Engineer: The target is a Lactobacillaceae prephenate dehydratase: MTRLAVLGPAGTFSDVAAQQYQQTHSEIDQLVYYDNIGKVGQSVDCKGQLAILPLENTLDGYVERTLTLLKAGQLHVVGTATVPVHFALVANCQRLDQVKRVYVQFKTKGQCLNILHQMPQAELSITESNMLSFNKLKTAEFGDAAIIPQFHLSDLPQTADFLIREQVADSLENETRFIVVQAVAARVPIVKFDATETFRFLCYITPNTDRSGLLYDILGYFARANLNLIALMSGPTKRKMGTYSFYIEVGGLGQHIPELQKTLDTLRKNNYQVLDLGLFAAKF

The starting minibinder is: GKREKFKKKLEKLEKEFLEALRNSKRPTASDFYQILKKFLEENPLDEEEMEEFEKYFLEFIRKNLRR

Predicted complex (target, then binder):
């Protein structure tokens, strides 16, 4: 019996990611909703509970709260889920020139400017969440519209024949990456990898010195492991001014894992602190 | 000036990185490292230039790699 903590409420992108992960991980028999990312991350101190956290959005970048939780060193990544971020315009009218008001969440507005510019006569009403924008459709009058996540289209109220425009985001390649975590005090994930099976590995590397060229040197250590570079980011540490931690995400084949382990050992021997955030199969 | 010359070198390096991305859906750490190694051998950088280069490289990676 395993529970999966997720940022609530139900019907959000986090919920979609949690359900998607649950579909391929039958040991998870319950989703548990929390009202902020910190509580979700802290919940993995419970027996047998995993958490799913948003890591990165294509347009918005990394989720700072999640990175802070990872840097604390108490979480170990055991999986991922990726959710496409598609939006639809839903209007209680027959044509776009009849739209009088568009309910839209602030960040969603910034991602859907092209469709909004096609309705210059419409007044924008900014909502605090995409779910609130969707809920406005339940009481929509003629000329009311909302921009909503596309996965909500199946739940539209049957009170009107809505005008629907799918994929109204300015960029169609938007997605949010999620990580599934467990407490470090729990077991390290045991996943057997065939030579050709793909994996991802996440870590923070903190040099003990402060000089230019550290990033180039770190990249050199990874170069011999024949791993794909997926993500690389840096930021200052809290402990010393001018000292940076490097978040690194790499991918590869099972046959490359022994050289990855050797690379991490070599980094440690050369006075780099390596915070191992997890090695897991990336099969979505 | 010196700063303008450095920025032109970064533009040339960016073209090499973009070519590597065009030739490989998932470039390796070695692919980037070899390009960087050659660049730094041909274009020695002082400490200030190295810091600016590393910030540029991080931003390039953020903008251009598929995840």
């Amino acid at each position: 019996m395993t529970r999966l903590a997720v940022l609530g409420p139900a019907g959000t992108f986090s919920d979609v990611a949690a359900q998607q992960y649950q579909q391929t991980h039958s040991e998870i028999d319950q989703l548990v909703y929390y009202d902020n990312i910190g509580k979700v991350g802290q919940s993995v101190d419970c027996k047998g509970q995993l958490a799913i956290l948003p890591l990165e959005n294509t347009l918005d970048g990394y989720v700072e709260r999640t990175l802070t939780l990872l840097k604390a060193g108490q979480l170990h990544v055991v999986g991922t889920a990726t959710v496409p971020v598609h939006f639809a315009l839903v209007a209680n009218c027959q044509r776009l020139d009849q739209v009088k008001r568009v309910y839209v969440q602030f960040k969603t507005k910034g991602q859907c400017l092209n469709i909004l510019h096609q309705m210059p006569q419409a007044e924008l009403s900014i909502t605090e969440s995409n779910m609130l924008s969707f809920n406005k459709l339940k009481t929509a009058e003629f000329g009311d519209a909302a921009i909503i996540p596309q996965f909500h289209l199946s739940d539209l109220p049957q009170t009107a024949d809505f005008l629907i425009r799918e994929q109204v985001a300015d960029s169609l390649e938007n997605e949010t990456r999620f990580i599934v975590v467990q407490a470090v005090a729990a077991r390290v994930p045991i996943v057997k990898f065939d030579a050709t099976e793909t994996f991802r590995f996440l870590c923070y590397i903190t040099p003990n010195t402060d000089r230019s060229g550290l990033l180039y040197d770190i990249l050199g250590y990874f170069a011999r492991a024949n791993l794909n570079l997926i993500a690389l980011m840096s930021g200052p540490t809290k402990r010393k001014m001018g000292t940076y931690s490097f978040y690194i995400e790499v991918g590869g084949l099972g046959q490359h894992i022994p050289e990855l382990q050797k690379t991490l050992d070599t980094l440690r021997k050369n006075n780099y602190q390596v915070l191992d955030l997890g090695l897991f199969a990336a099969k979505f | 000036g010196k700063r303008e010359k450095f920025k032109k070198k970064l533009e040339k390096l960016e073209k090499e990185f973009l070519e590597a991305l065009r030739n490989s859906k998932r470039p390796t750490a070695s692919d980037f490292y070899q390009i960087l190694k050659k660049f730094l051998e041909e274009n020695p950088l002082d400490e200030e230039e190295m810091e600016e280069f590393e910030k540029y490289f991080l931003e390039f990676i953020r903008k251009n790699l598929r995840r």

Where does it sit?

Analyst: Every structure and binding verdict here comes from computation, not experiment. The binder's second and third helices cover the target helix carrying Leu215, Tyr216 and Leu219, and the neighbouring strand from Asn228 to Met233. Residues numbered above 100 are the target's; lower numbers are the binder's unless I say otherwise.

Engineer: Tighter or looser binding after R26I, F32M and Y33I?

Analyst: Looser than the start, by prediction. Loop residue Ile26 lacks arginine's backbone hydrogen bond to Asn228. In helix 2, Met32 only grazes Leu229, and Ile33 misses Ala223, which tyrosine reaches. Losing both rings may thin the packing.

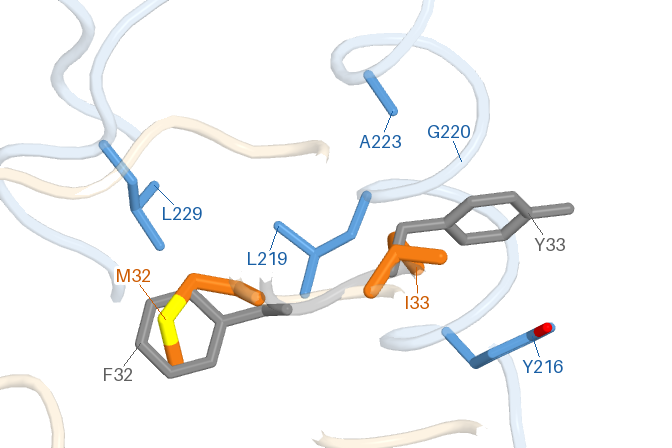
Y33I and F32M near Tyr216 and Leu229, with old side chains gray, new ones orange and target residues blue. In every panel, a dashed line is a polar contact in that particular model; the description keeps to bonds found in a majority of the models.

Engineer: Will the target be bound less tightly after P27F and T28E?

Analyst: Yes, less tightly in the model. Phe27 rests against Leu229 but forfeits proline's backbone hydrogen bonds to Asn228 and Leu229, while Glu28 scarcely reaches Leu227. Proline may shape this loop to fit the strand.

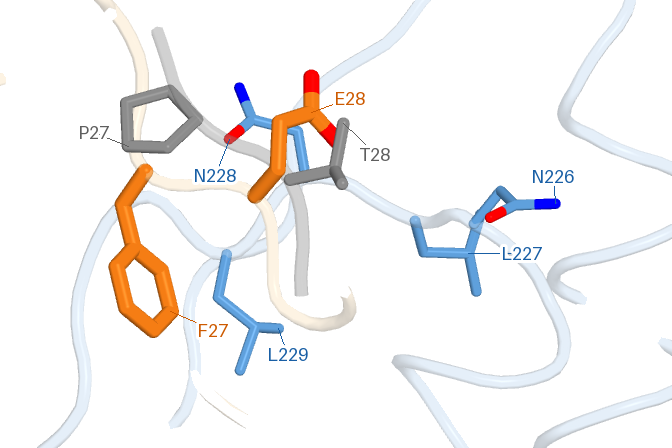
T28E and P27F beside Leu227, Asn228 and Leu229.

Engineer: Predict the consequence of P27G, M50R and I61V for target engagement.

Analyst: Probably weaker engagement. Gly27 loses the same backbone bonds, perhaps through added flexibility. In helix 3, Arg50 keeps methionine's contact with Ser212 but not Gly213, though Val61 settles against Leu229.

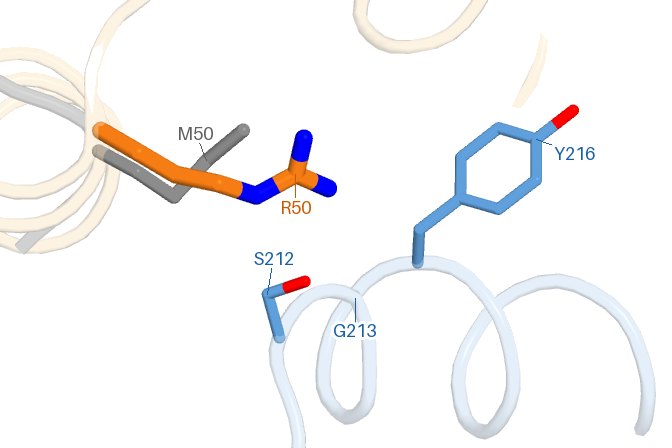
M50R near Ser212 and Gly213, with the old binder laid onto the new pose.

Engineer: Do R26K, E54Q and I61H reduce binding?

Analyst: Yes, predicted binding falls sharply. Glu54 in helix 3 hydrogen-bonds to the backbone of Gly213, Leu214 and Leu215, at a helix start, where negative charge is generally welcome. Neutral Gln54 loses those bonds, a plausible cause. Lys26 also disengages, while His61 gains a bond to Leu229's backbone.

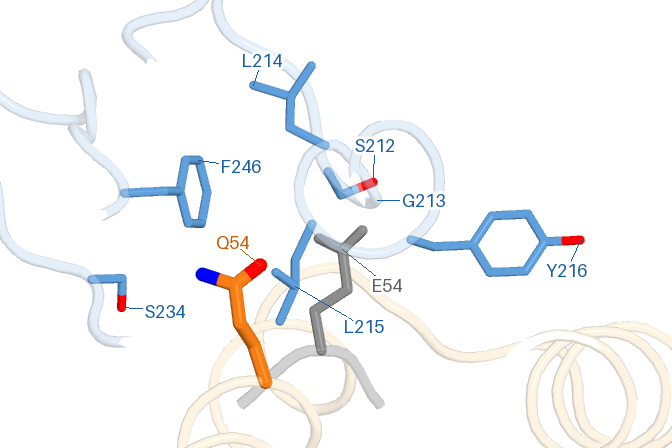
E54Q beside Gly213, Leu214 and Leu215.

Engineer: Briefly: Y33R plus E54D, and binding?

Analyst: Greatly impaired, in the prediction, with no reliable pose to read contacts from. Aspartate may be too short for glutamate's bonds, and arginine may suit tyrosine's largely nonpolar patch poorly.

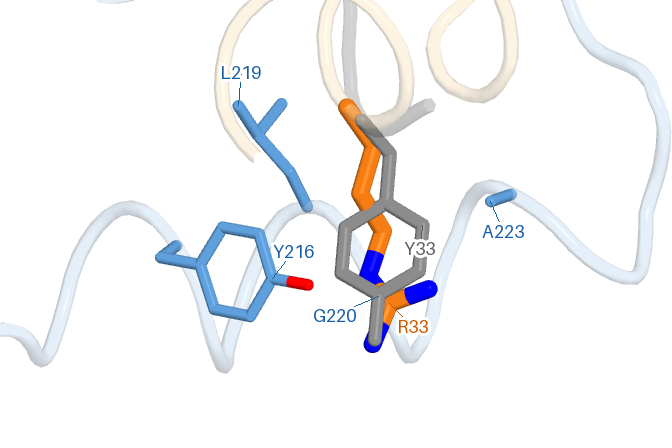
Y33R with Tyr216, Leu219, Gly220 and Ala223.

Engineer: Tighter or looser after R26D and L58W?

Analyst: Looser, as modelled. Leu58 in helix 3 touches Leu215, Leu232 and Met233; tryptophan keeps only Met233, suggesting excess bulk. Asp26 retains the Asn228 bond and removes a positive charge near Arg200, but Pro27 loses its bond with Leu229.

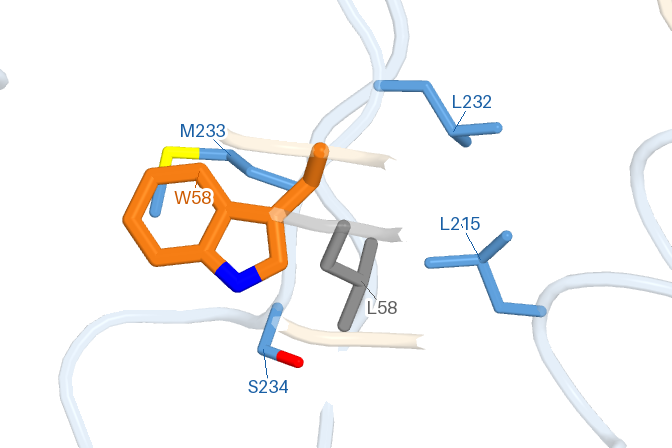
L58W near Leu215, Leu232 and Met233.

Engineer: Will the target be held less tightly after R26K, F32M and Y33F?

Analyst: Yes, that is the prediction. Phe33 keeps tyrosine's contacts and Lys26 gains Phe284, but Met32 leaves Leu229. Both designs with F32M fare worse, although neither isolates it.

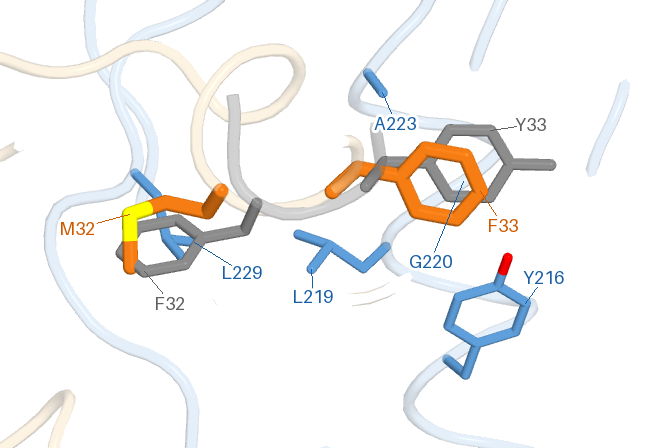
Y33F and F32M near Tyr216, Leu219 and Leu229.

Engineer: Predict the consequence of R26F, A29R and L58K.

Analyst: Probably much weaker engagement, and no dependable pose emerges. Ala29 in helix 2 sits against Phe222, and Leu58 among hydrophobic residues, so long, charged replacements may fit neither spot.

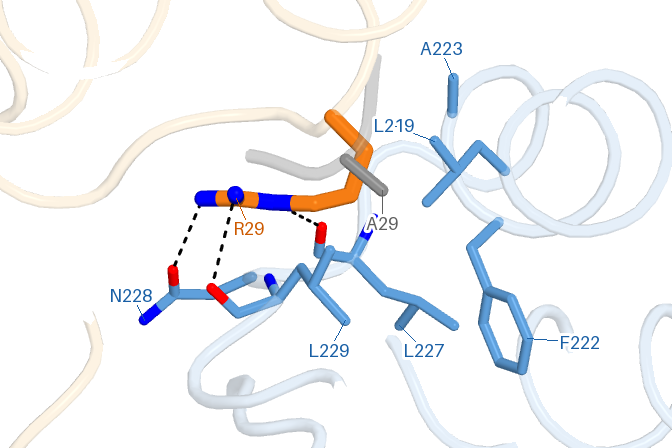
A29R with Phe222, Leu227 and Leu229.

Engineer: Do F53I, L58V and L65I reduce binding?

Analyst: No, they increase predicted binding, and this design becomes the running best. Position 53 has no lasting contact before or after, Val58 keeps only Leu232, and Ile65 in the tail leaves Leu229 to brush Ile230. Those contacts don't explain the gain. Helix 3 may seat better, since Met50 now touches Tyr216 and Glu54 bonds to that residue's backbone.

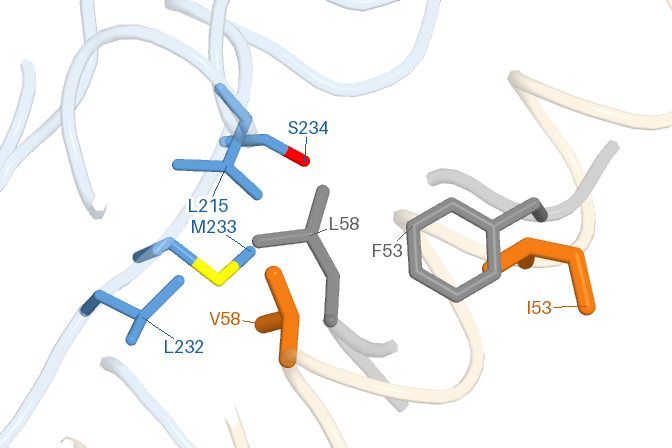
L58V and F53I, with Leu215, Leu232 and Met233.

Engineer: Briefly: Y33H, E47A and M50E on that running best?

Analyst: They badly impair modelled binding. His33 keeps tyrosine's contacts, and Ala47 in helix 3 lets go of Ser212. Glu50 loses methionine's contact with Tyr216 and bonds to Gly213's backbone, while Glu54 loses that bond. The two carboxylates may compete.

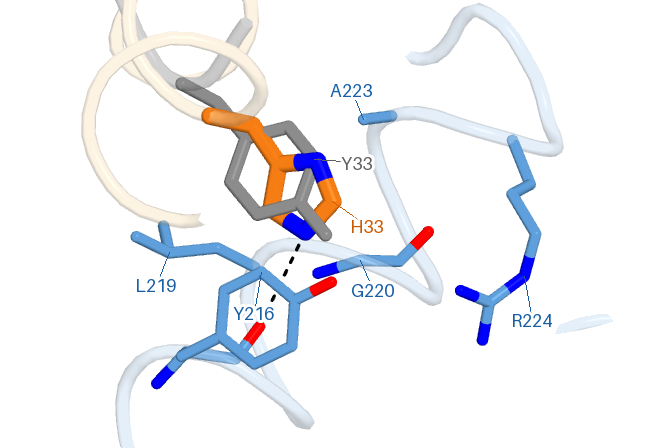
Y33H beside Tyr216, Leu219, Gly220 and Ala223.

Engineer: Tighter or looser after V58I and R67L?

Analyst: Neither, really, by prediction, so the running best stands. Ile58 adds Leu215 to its Leu232 contact. Terminal Leu67 trades arginine's salt bridge with target Glu56 for contact with Arg200 and Phe284. Gains and losses may cancel.

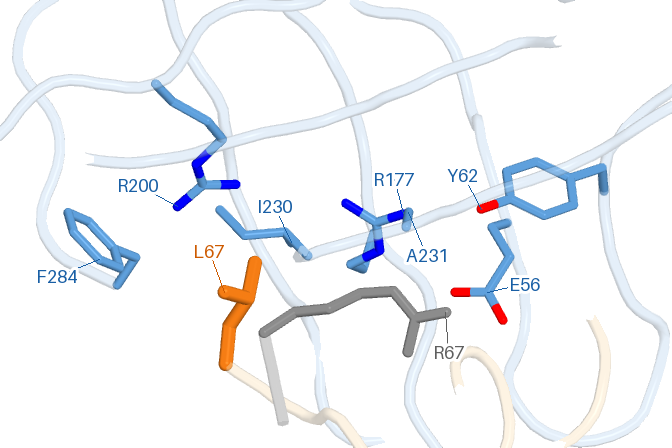
R67L among target Glu56, Arg200, Ile230 and Phe284.

Engineer: Will the target be bound less tightly after T28E, L36I and R62M?

Analyst: Yes, far less tightly in the model. Glu28 leans on Asn228, Ile36 keeps Tyr216, and Met62 adds Ala231 and Leu232 to its contact with target Tyr62. The trouble may lie elsewhere: Glu54 loses its bonds to Leu214 and Leu215.

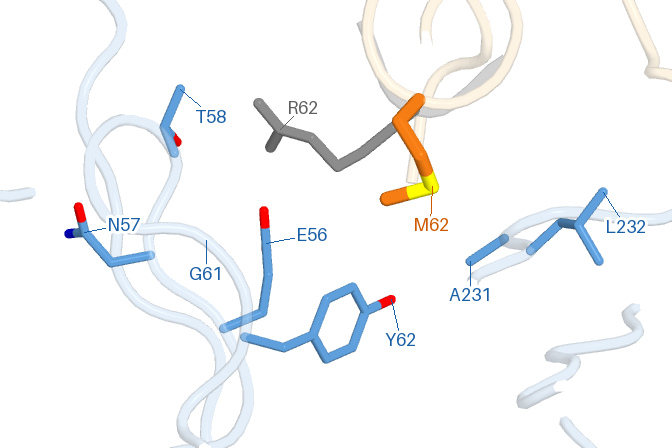
R62M near target Tyr62, Ala231 and Leu232.

Engineer: Predict the consequence of just Y33H and E47A.

Analyst: Probably stronger engagement, and both join the running best. His33 covers the same patch as tyrosine, and Ala47 only skims Ser212, while Ala29 regains Phe222 and its backbone bond with Leu227. Neither substitution can take sole credit. The earlier design with this pair differs only by M50E, which pins that large predicted loss on Glu50.

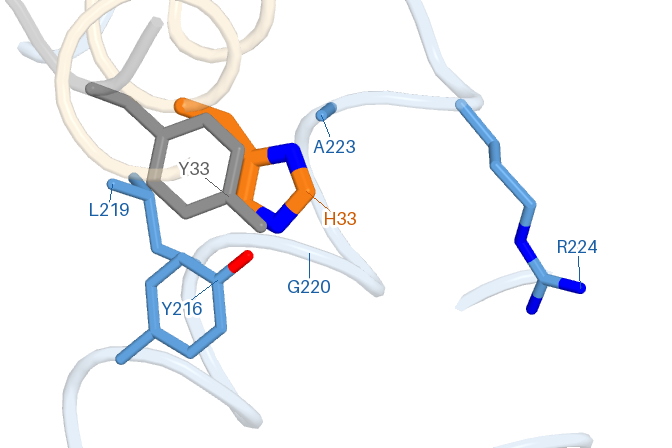
Y33H with Tyr216, Leu219, Ala223 and Arg224.

Engineer: Do A29V and E51K reduce binding?

Analyst: Yes, they are expected to. Val29 touches Leu229 but loses alanine's Phe222 contact and Leu227 bond, suggesting little room for branching. Lys51 in helix 3 makes fuller contact with Ser212 than glutamate does.

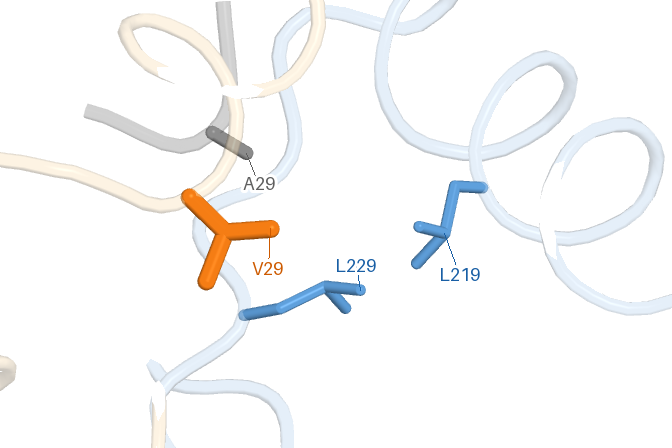
A29V near Leu219 and Leu229, with the old binder laid onto the new pose.

Engineer: Briefly: E54Y plus R67H, and binding?

Analyst: Severely impaired, as computed, with no trustworthy pose. Tyrosine probably cannot reproduce Glu54's bonds, and histidine is unlikely to keep the salt bridge with target Glu56.

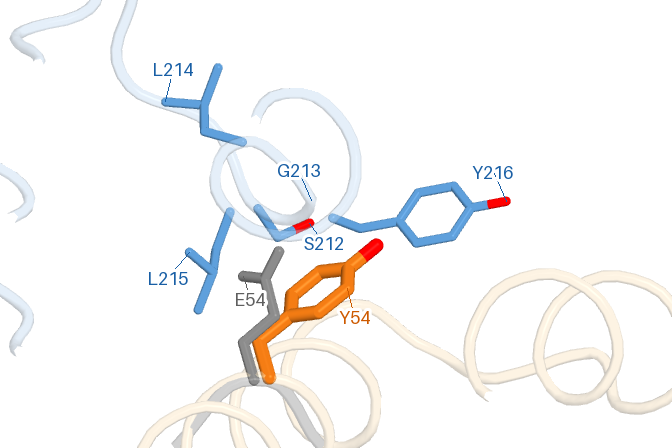
E54Y near Gly213 through Tyr216, with the variant laid onto the earlier design's pose.

Engineer: Tighter or looser after S30K and E51K?

Analyst: Neither, really, in the prediction, so they are not kept. Lys30 in helix 2 touches Ala223 as serine does, and Lys51 again meets Ser212. That points to A29V as the likelier problem in the previous E51K design.

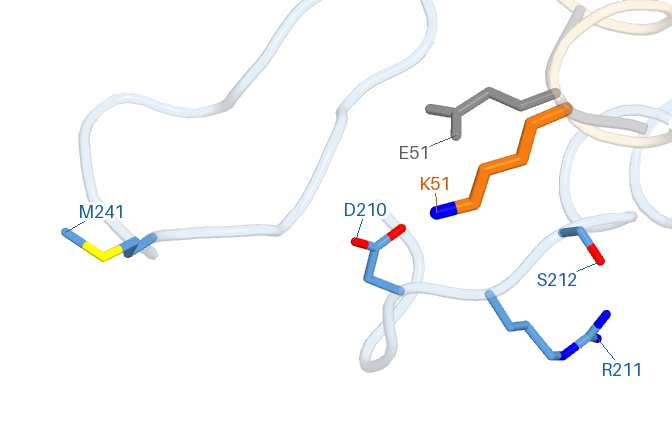
E51K near Asp210, Arg211 and Ser212.

Engineer: Will the target be held less tightly after K37E, A47D and E54F?

Analyst: Yes, much less tightly, by prediction, and the pose is too uncertain to interpret. Phe54 has no carboxylate for the target's backbone, Glu37 reverses a charge beside Tyr216, and Asp47 returns an acid near Ser212. Their effects can't be separated.

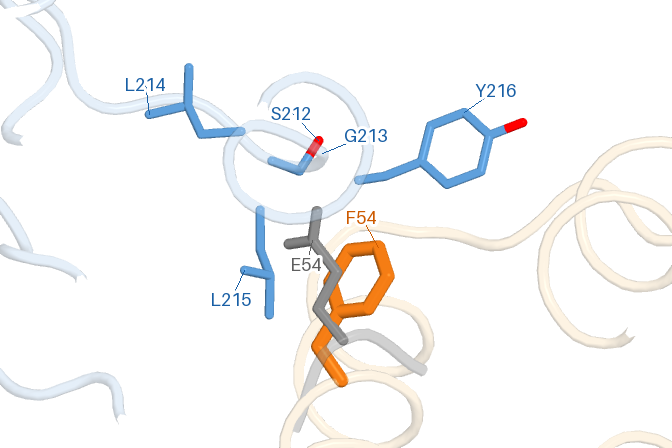
E54F with Gly213, Leu214, Leu215 and Tyr216.

Engineer: Which design is best overall?

Analyst: The one carrying Y33H, E47A, F53I, L58V and L65I. It has a confidently modelled interface and is predicted to bind far better than the start: GKREKFKKKLEKLEKEFLEALRNSKRPTASDFHQILKKFLEENPLDAEEMEEIEKYFVEFIRKNIRR

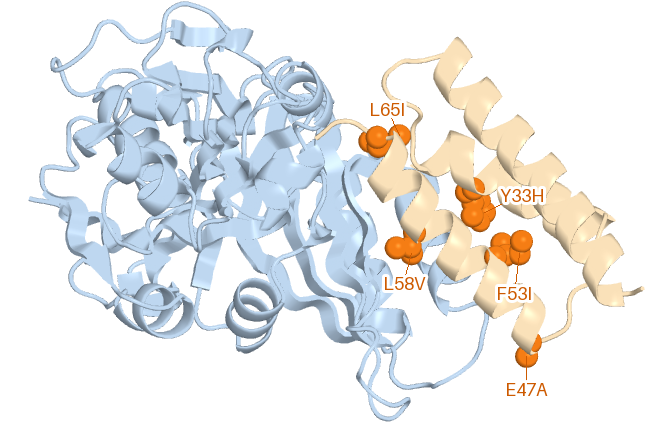
The final complex, with the target pale blue, the binder pale orange and side chains that differ from the start as orange spheres.

Engineer: What does this target want from a binder?

Analyst: The predictions favor glutamate at 54, bonding to the backbone from Gly213 to Tyr216. Every design replacing it fares far worse, though always alongside other substitutions. Nearby, they favor methionine over glutamate at 50.

Along helix 2, they favor small Ala29 against Phe222 and a ring at 33 spanning Tyr216 to Ala223, with histidine doing well when paired with Ala47. Leu36, Lys37 and Leu40 gather around Tyr216, while Phe57, Val58 and Ile61 cover the hydrophobic strand. Position 58 suits valine or isoleucine; designs with tryptophan or lysine there lose ground. So do those replacing Pro27 or Phe32, which argues for keeping both, whereas positions 30, 51 and 67 appear more forgiving.